The target, sulfurtransferase complex subunit TusB from Thermodesulfobacteriota: MLFLLTTADASVLDTVDRLAADEDKELLLISDAVYLSREAMAEALSSHSIDEVYAEEAALAKRGIKPAAAWEAVSMERIVEIVLDGKKLVQL

The starting antibody Fv: VH: QVQLQQWGAGLLKPSETLSLTCAVYGGSVSSYFWSWIRQPPGKGLEWIGEILGDVGTLYNPSLKSRVTMSVDTSKNQFSLKVSSVTAADTAVYFCARFDASIVALDVWGKGTTVTVSS VL: QSVLTQPPSASGTPGQRVSISCSGSSSDDGNSNVWWYQQLPGTAPKLLIFENDERPSGVPDRFSGSKSGTSASLAISGLRSEDEADYYCAALLIDTDLVVFGTGTKVTVL

Here is the predicted structure of the unmutated complex.
């Protein structure tokens, strides 16, 4: 299950857990939400069993941050591919 | 629009625990990263750490072993504790908001003076 | 580790331009944004510049910022006595996500 996040809201991960149930948890982070991809957040994401994190490349560059090594910085073209891959998409 | 009010004990003895609280008005404590910064008398600014709600923390490595930050969402507050204080912890302590949209600490509390007796 | 170094002081007469450098960096790729603070005596820092060169609402356009590689600069044009304060740069270190402040510059208006 793919979750589209636009804000750096701390409560979102509990919502992801409730909505995903037994499904894979993948995050697509855009705008301010790219802050969740930072190494500092890695322990929190691990405790929620997040399987993949995709962070908008332009938003990372604008903010001067990078994702943790396990996660992927993604271009708009790559975002389109991820969204069209056929996974259930939920925006939070 | 967002305003910060901070308080805590201003005079400590060596080895005591510093405890400061910051209340958030005009916004949710869950919606931003929050920071503590300190400034020793006549010295520069030192970032202590940040917290995002109850999700995660990041601390200055020089202080990490003695620092704990926490959030109380029911009171819309966040807090700082510094254990085992010494005279080197004497400073003005500020709480601040980190705004991810502009990538800066943009709203600051007025500061709390903490003095650790020698 | 990265250190943001500023000159300890700068001075000018009213109407002059004063520039403050902020040297050092987050990483060799130079991608960290720099922001700037004014701190009047006995007060909390006030945000002057974010994203290298952007001004918050209410900050006069005589304050300007720039960045080239690992070096940033704050300029104060049309210097006024009310600009006498301490000035700090800051950045988010890209590799560690730590916030670092510059060493600070005291601006004196002569």
């Amino acid at each position: 299950m793919l979750f589209l996040l636009t804000t750096a809201d701390a409560s979102v991960l509990d919502t992801v857990d409730r909505l995903a149930a037994d499904e894979d948890k993948e995050l697509l982070l855009i705008s301010d939400a790219v802050y969740l991809s930072r190494e500092a957040m890695a322990e929190a994401l691990s405790s929620h069993s997040i399987d993949e994190v995709y962070a908008e490349e332009a938003a990372l560059a604008k903010r001067g941050i990078k994702p943790a090594a396990a996660w992927e910085a993604v271009s708009m073209e790559r975002i389109v591919e991820i969204v069209l891959d056929g996974k259930k998409l939920v925006q939070l | 629009q967002v305003q910060l009010q901070q308080w805590g004990a201003g005079l400590l003895k060596p080895s005591e625990t510093l405890s400061l609280t910051c209340a958030v008005y005009g916004g949710s404590v869950s919606s931003y990263f929050w920071s503590w910064i300190r400034q020793p008398p006549g010295k520069g600014l030192e970032w202590i750490g940040e917290i995002l709600g109850d999700v995660g923390t990041l601390y200055n490595p020089s202080l990490k072993s003695r620092v704990t930050m926490s959030v109380d969402t029911s009171k819309n507050q966040f807090s700082l504790k510094v254990s085992s204080v010494t005279a080197a912890d004497t400073a003005v302590y500020f709480c601040a908001r980190f705004d991810a949209s502009i990538v800066a600490l943009d709203v600051w509390g007025k500061g709390t003076t903490v003095t650790v007796s020698s | 580790q990265s250190v943001l170094t500023q000159p300890p002081s700068a001075s000018g007469t009213p109407g002059q331009r004063v520039s403050i450098s902020c040297s050092g960096s987050s990483s060799d790729d130079g991608n960290s944004n720099v922001w700037w603070y004014q701190q009047l005596p006995g007060t909390a820092p006030k945000l002057l510049i974010f994203e290298n060169d952007e001004r918050p609402s209410g900050v006069p356009d005589r304050f300007s910022g720039s960045k080239s590689g690992t070096s940033a600069s704050l300029a104060i044009s049309g210097l006024r006595s009310e600009d006498e304060a301490d000035y700090y740069c800051a950045a988010l270190l890209i590799d560690t996500d730590l916030v670092v402040f510059g060493t600070g510059t005291k601006v004196t208006v002569l």

The site ran from the TusB loop around Ala10, across Tyr35, Arg38 and Met41, to the basic stretch from Lys62 to Lys66. Antibody residues are marked VH or VL, the rest are TusB's, and numbering is sequential along each chain. Every structure and binding outcome here was computed, not measured.

Round 1 put leucine in place of VL Asp97, which rested against Arg38. This rendered the antibody a weaker predicted binder than the start, which remained the incumbent, or best design so far. The Fv adopted a different pose, with the leucine against Glu77 and Val80, so a hydrophobic residue may be a poor neighbour for Arg38.

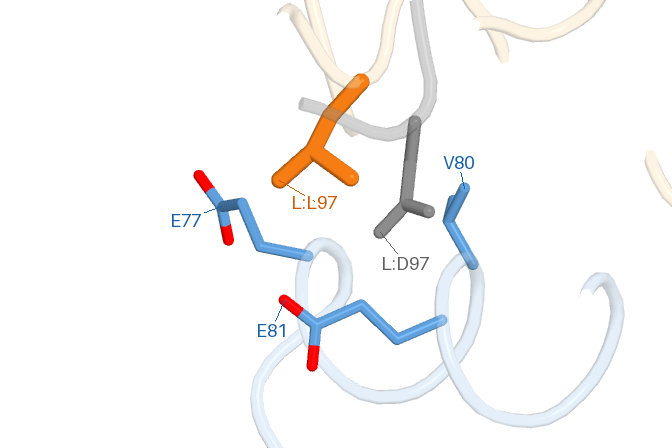
Leucine (orange) in place of VL Asp97 (gray), with TusB Glu77, Val80 and Glu81 (blue) and the old antibody laid onto the new pose. Only one of the repeated predictions is pictured each time, with dashes for its possible hydrogen bonds; the text goes by what most predictions agree on, which may be fewer bonds.

Round 2 put aspartate in place of VH Ser101, which made a backbone hydrogen bond to Lys62. In the model, binding appeared no better or worse, and serine stayed. Aspartate kept that bond and added salt bridges to Lys62 and Arg63, but repulsion from nearby Asp32 may have cancelled the benefit.

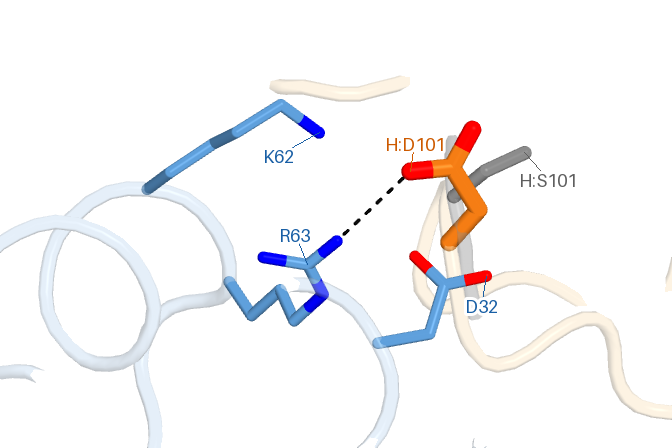
Aspartate in place of VH Ser101, with Asp32, Lys62 and Arg63.

In round 3, glycine in place of VL Asn33, a hydrogen-bond partner of the Lys62 backbone, was predicted to reduce affinity relative to the incumbent. Glycine made no lasting contact, and the missing bond probably accounted for the loss.

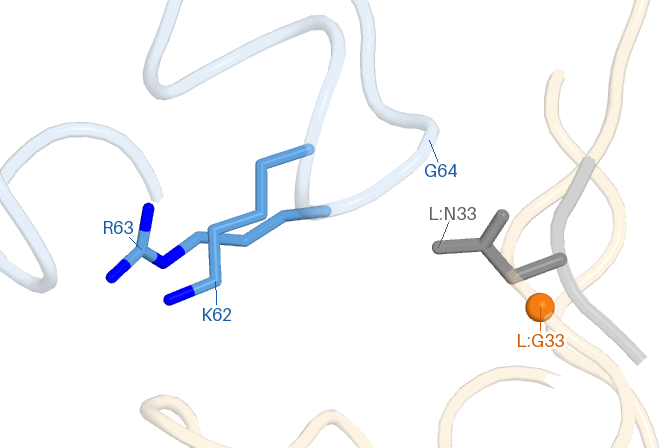
Glycine in place of VL Asn33, with Lys62, Arg63 and Gly64.

Round 4 tried arginine in place of VH Gly56, which grazed Met41, and tyrosine in place of VH Phe98, which lay against Tyr35. Modelled binding dropped sharply. The Fv could not be placed reliably, and neither mutation could be singled out.

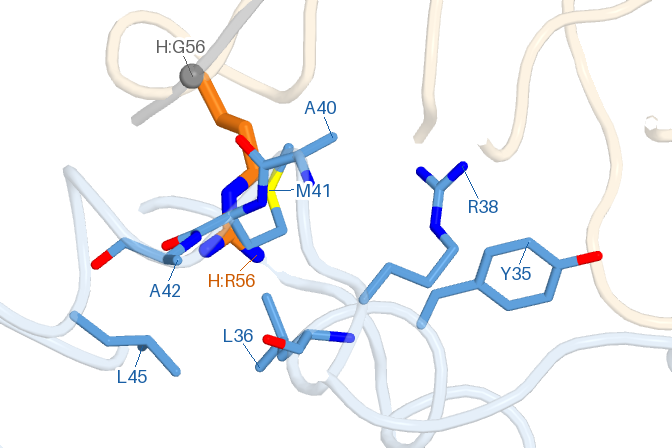
Arginine in place of VH Gly56, laid onto the earlier pose, with Arg38, Ala40 and Met41.

Round 5 put phenylalanine in place of VH Leu52, which touched Ala10, and serine in place of VL Asp97, beside Arg38. The pair rendered the antibody more potent in the prediction, making it the incumbent. The ring spread over Ala8, Asp9, Ala10 and Leu36, the serine stayed against Arg38, and VH Val55 reached Met41. Broader packing was a plausible cause, although neither mutation was tested alone.

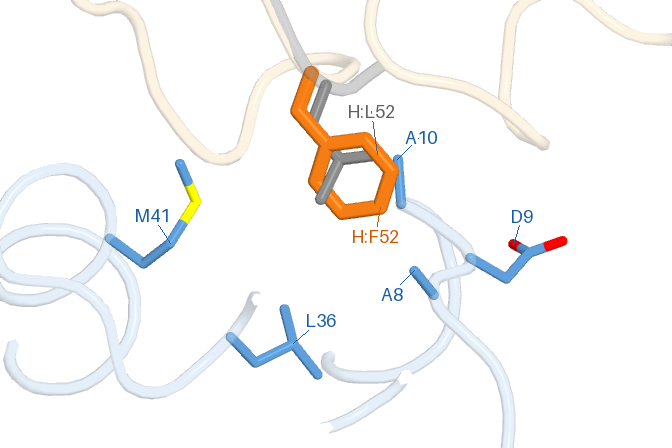
Phenylalanine in place of VH Leu52, with Ala8, Asp9, Ala10 and Leu36.

Round 6 put tyrosine in place of VH Gly56, which only brushed Ala40 and Met41. In the model this left a better binder, and it was carried forward. Tyrosine packed against both residues and hydrogen-bonded to Arg38, as VL Ser97 now did too. Covering this nonpolar patch while offering the arginine a polar partner apparently outweighed some packing lost elsewhere.

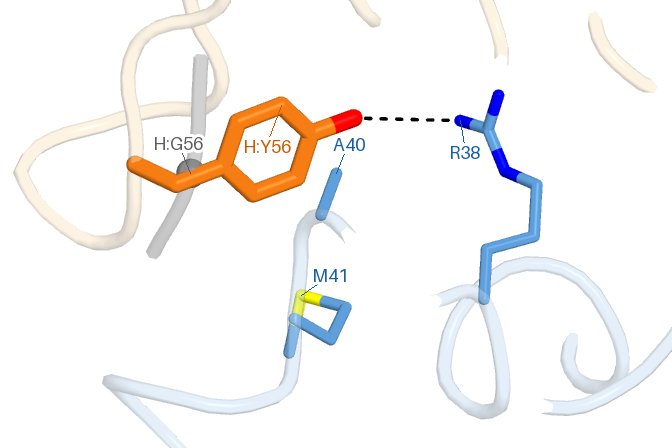
Tyrosine in place of VH Gly56, with Arg38, Ala40 and Met41.

In round 7, glycine in place of VH Ser31, which skimmed Ala8 and Asp9, was predicted to preserve affinity, and the incumbent stood. Glycine's contact was just as marginal, suggesting that the serine contributed little in this design.

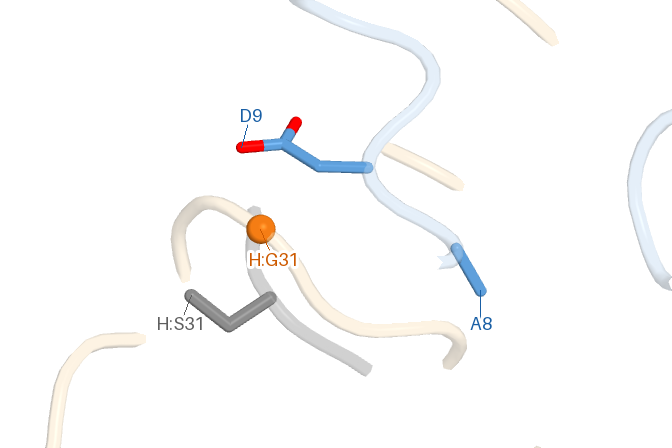
Glycine in place of VH Ser31, with Ala8 and Asp9.

Round 8 tried methionine in place of VH Phe33, which contacted Ala8 and Tyr35, and tyrosine in place of VL Glu51, salt-bridged to Lys62. Computed binding fell. Methionine retained only Tyr35, and the tyrosine lay against Lys62 without pairing its charge. Either loss could have been responsible.

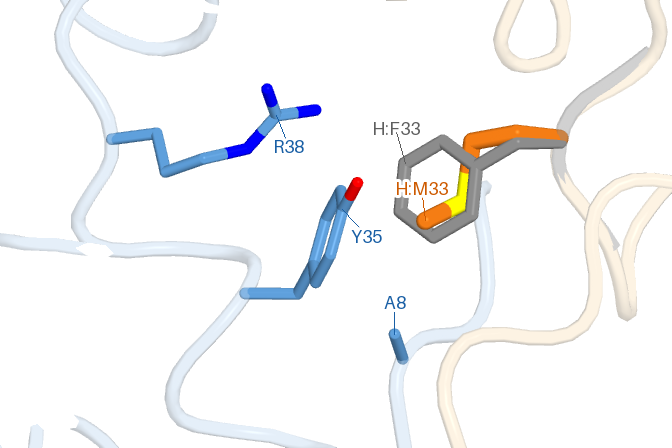
Methionine in place of VH Phe33, with Ala8, Tyr35 and Arg38.

Round 9 put tyrosine in place of VL Asn33, the partner of the Lys62 backbone, and rendered the modelled antibody less potent. Tyrosine kept the hydrogen bond and packed along Lys62, Arg63 and Gly64, but the salt bridge from VL Glu51 to Lys62 disappeared. The larger ring may have disturbed an ion pair worth more than the added surface.

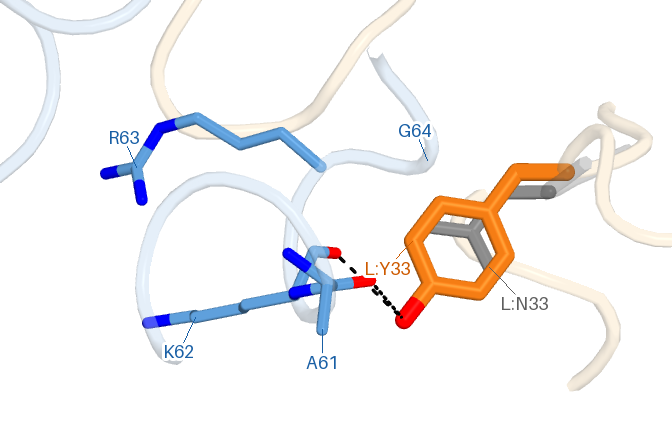
Tyrosine in place of VL Asn33, with Lys62, Arg63 and Gly64.

Round 10 put lysine in place of VL Asp95, which formed a salt bridge with Lys66. In the model this left a far worse binder. The new lysine found no stable partner, and hydrogen bonds gained by VH Ser31 and VH Ser101 did not compensate. The reversal presumably turned attraction to Lys66 into repulsion.

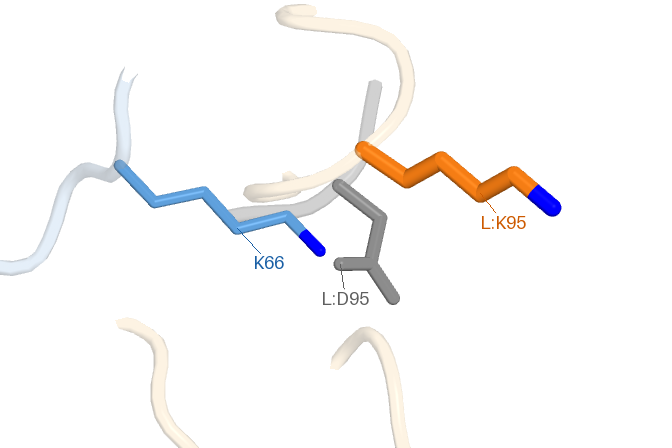
Lysine in place of VL Asp95, with Lys66.

Round 11 put arginine in place of VH Phe52, which by then covered Ala8, Asp9, Ala10, Leu36 and Met41. Compared with the incumbent, this was predicted to reduce affinity greatly. No trustworthy pose emerged, probably because such a largely nonpolar patch accommodates a charged group poorly.

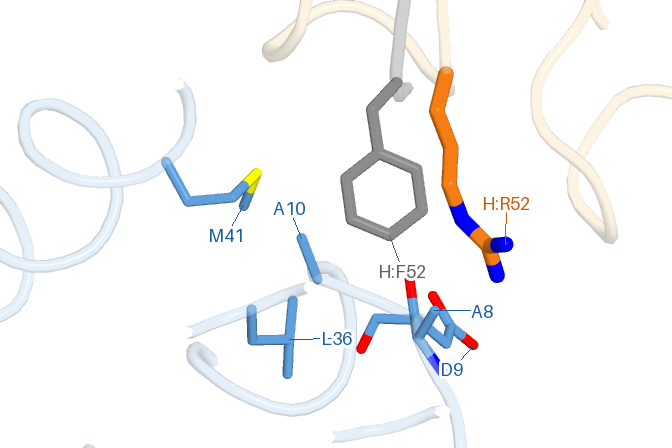
Arginine in place of VH Phe52, with Ala8, Ala10, Leu36 and Met41.

Round 12 tried alanine in place of both VH Val55, which touched Ala10 and Met41, and VL Ile94, which touched Lys66. Predicted binding declined. VH Ala55 merely grazed Ala44, VL Ala94 still met Lys66, and VH Tyr56 lost its hydrogen bond to Arg38. Thinner hydrophobic packing may have been the cost, but the two effects could not be separated.

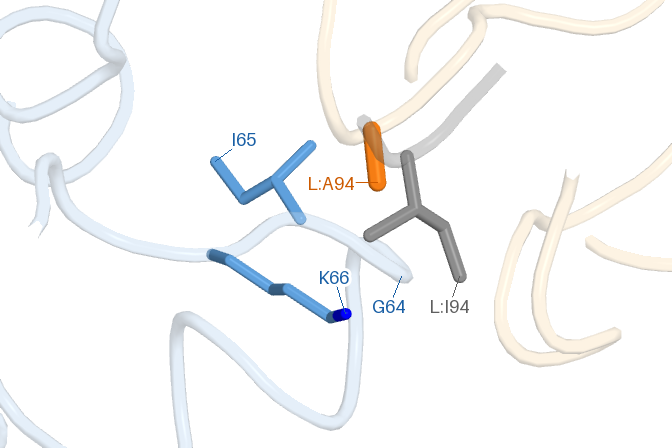
Alanine in place of VL Ile94, with Gly64, Ile65 and Lys66.

Round 13 put leucine in place of VH Phe98, which sat against Tyr35. This rendered the antibody a stronger predicted binder and the new incumbent. Leucine kept the contact, while VH Glu50 gained a hydrogen bond to Tyr35, VH Ser31 gained one to Asp9, and VH Phe33 reached Leu36. The smaller side chain may have let its neighbours settle closer to TusB.

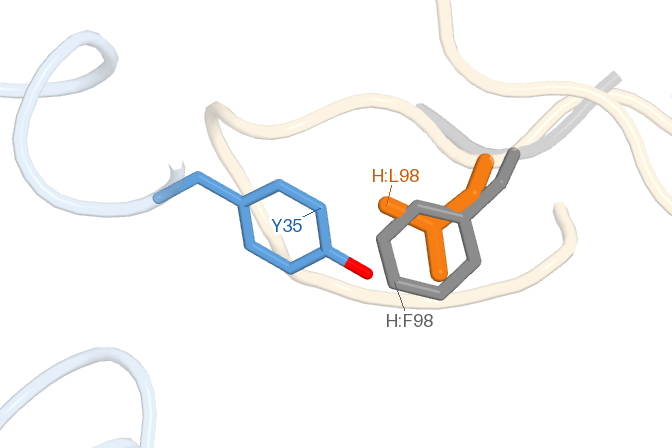
Leucine in place of VH Phe98, with Tyr35.

Round 14 put arginine in place of VL Ser97, now only lightly touching Arg38. The modelled antibody appeared far worse at binding and had no dependable pose. A long cation beside Arg38 would probably bring both crowding and repulsion.

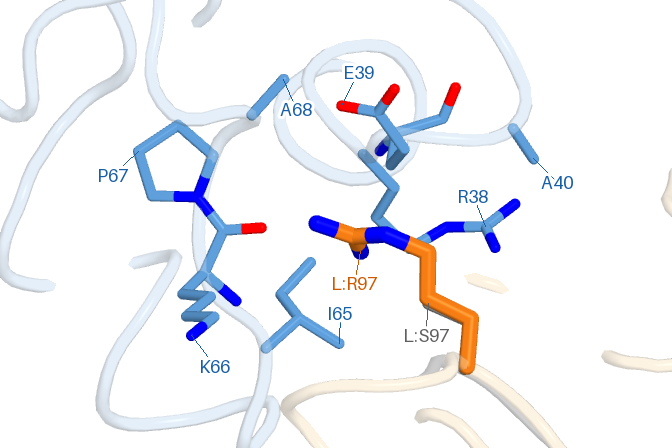
Arginine in place of VL Ser97, laid onto the earlier pose, with Arg38, Glu39 and Lys66.

In round 15, aspartate in place of VH Glu50, which hydrogen-bonded to Tyr35 and salt-bridged to Arg38, was predicted to reduce affinity severely. The complex could not be modelled with confidence. Since the charge was unchanged, the likely problem was reach, aspartate being one methylene shorter.

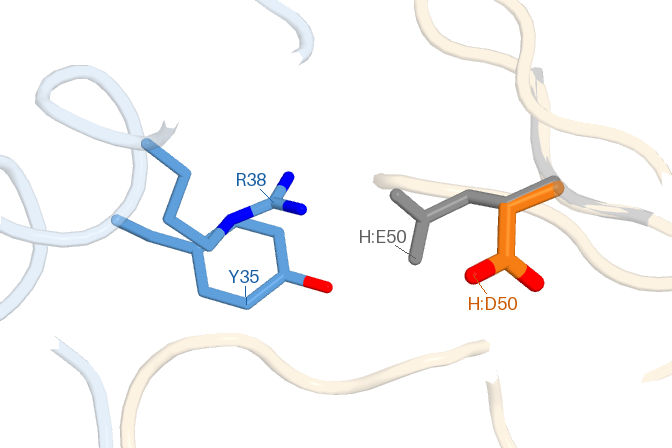
Aspartate in place of VH Glu50, laid onto the earlier pose, with Tyr35 and Arg38.

Round 16 tried asparagine in place of VH Ser30, whose backbone hydrogen-bonded to that of Ala10. Computed binding held steady, and serine was retained. Asparagine added packing against Ala10, while VH Ser31 lost its bond to Asp9. The main-chain bond survived, which may explain the tolerance.

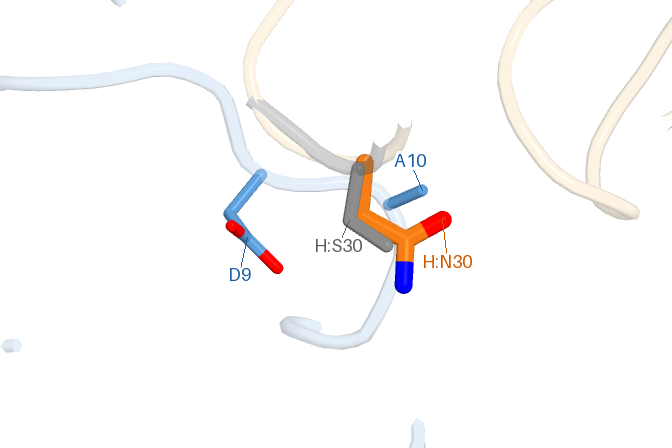
Asparagine in place of VH Ser30, with Asp9 and Ala10.

Round 17 put valine in place of VL Ile94, which lay along Gly64, Ile65 and Lys66. This rendered the antibody neither more nor less potent in the prediction, so the incumbent remained. Valine touched only Lys66, suggesting that the other contacts were dispensable.

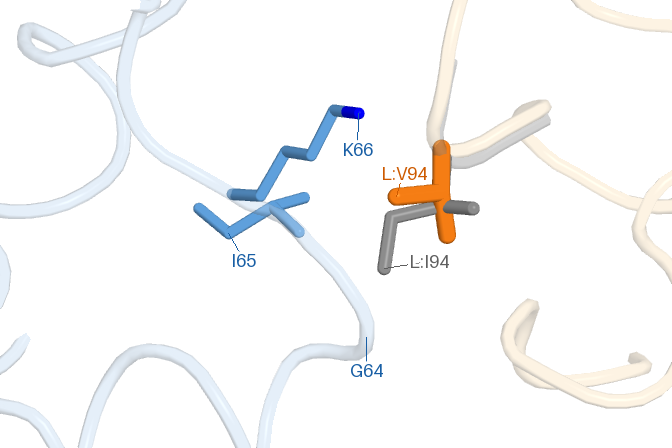
Valine in place of VL Ile94, with Gly64, Ile65 and Lys66.

Round 18 put tyrosine in place of VH Val55, which contacted Ala10 and Met41, and arginine in place of VH Ser101, backbone-bonded to Lys62. In the model the pair left binding about the same, and neither was kept. Tyrosine met Ala10, Leu13 and His48 and hydrogen-bonded to Asp14, while the arginine made a backbone bond to Arg63. Losses elsewhere, including the bond from VH Tyr56 to Arg38, may have offset these gains.

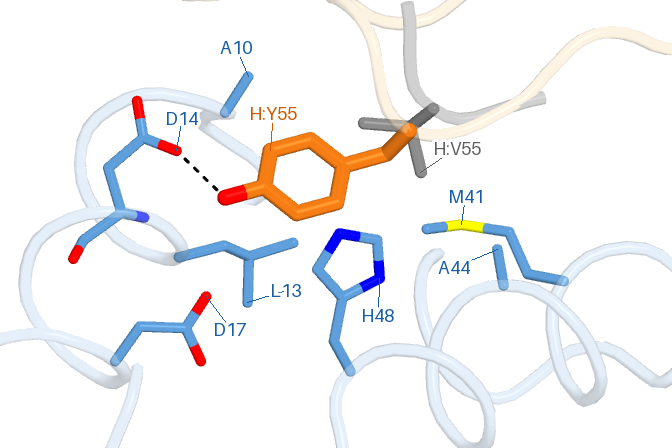
Tyrosine in place of VH Val55, with Ala10, Leu13, Asp14 and His48.

The best design was that of round 13, carrying VH Phe52, VH Tyr56, VH Leu98 and VL Ser97, and it was predicted to bind far better than the start: VH: QVQLQQWGAGLLKPSETLSLTCAVYGGSVSSYFWSWIRQPPGKGLEWIGEIFGDVYTLYNPSLKSRVTMSVDTSKNQFSLKVSSVTAADTAVYFCARLDASIVALDVWGKGTTVTVSS VL: QSVLTQPPSASGTPGQRVSISCSGSSSDDGNSNVWWYQQLPGTAPKLLIFENDERPSGVPDRFSGSKSGTSASLAISGLRSEDEADYYCAALLIDTSLVVFGTGTKVTVL

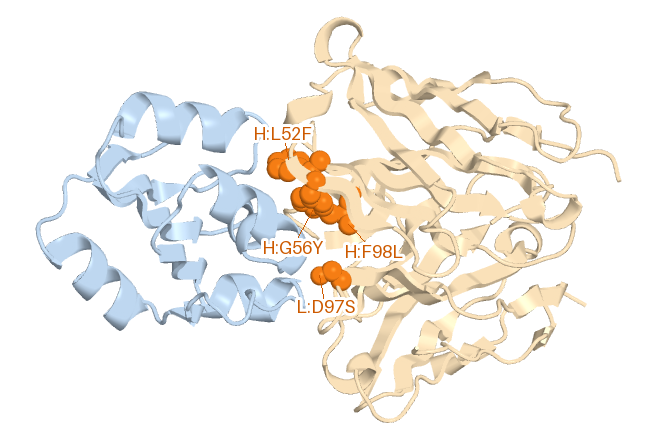
The whole complex, with TusB pale blue, the Fv pale orange and side chains that differ from the start as orange spheres.

Against TusB, the predictions favoured a hydrophobic centre: phenylalanine at VH 52 over Ala10 and Leu36, tyrosine at VH 56 across Arg38, Ala40 and Met41, and leucine rather than phenylalanine at VH 98 against Tyr35. They also favoured polar partners for the basic residues, with the full length of VH Glu50 for Arg38, VL Asp95 for Lys66 and VL Asn33 for the Lys62 backbone. VH Phe33, VH Val55 and VL Glu51 looked worth keeping, though they were only mutated in pairs. A small polar residue seemed to suit VL 97, while VH 30, VH 31, VH 101 and VL 94 tolerated modest changes. The predictions argued against positive charge at VH 52, VL 95 or VL 97, a shorter acid at VH 50, and extra bulk that cost an existing salt bridge.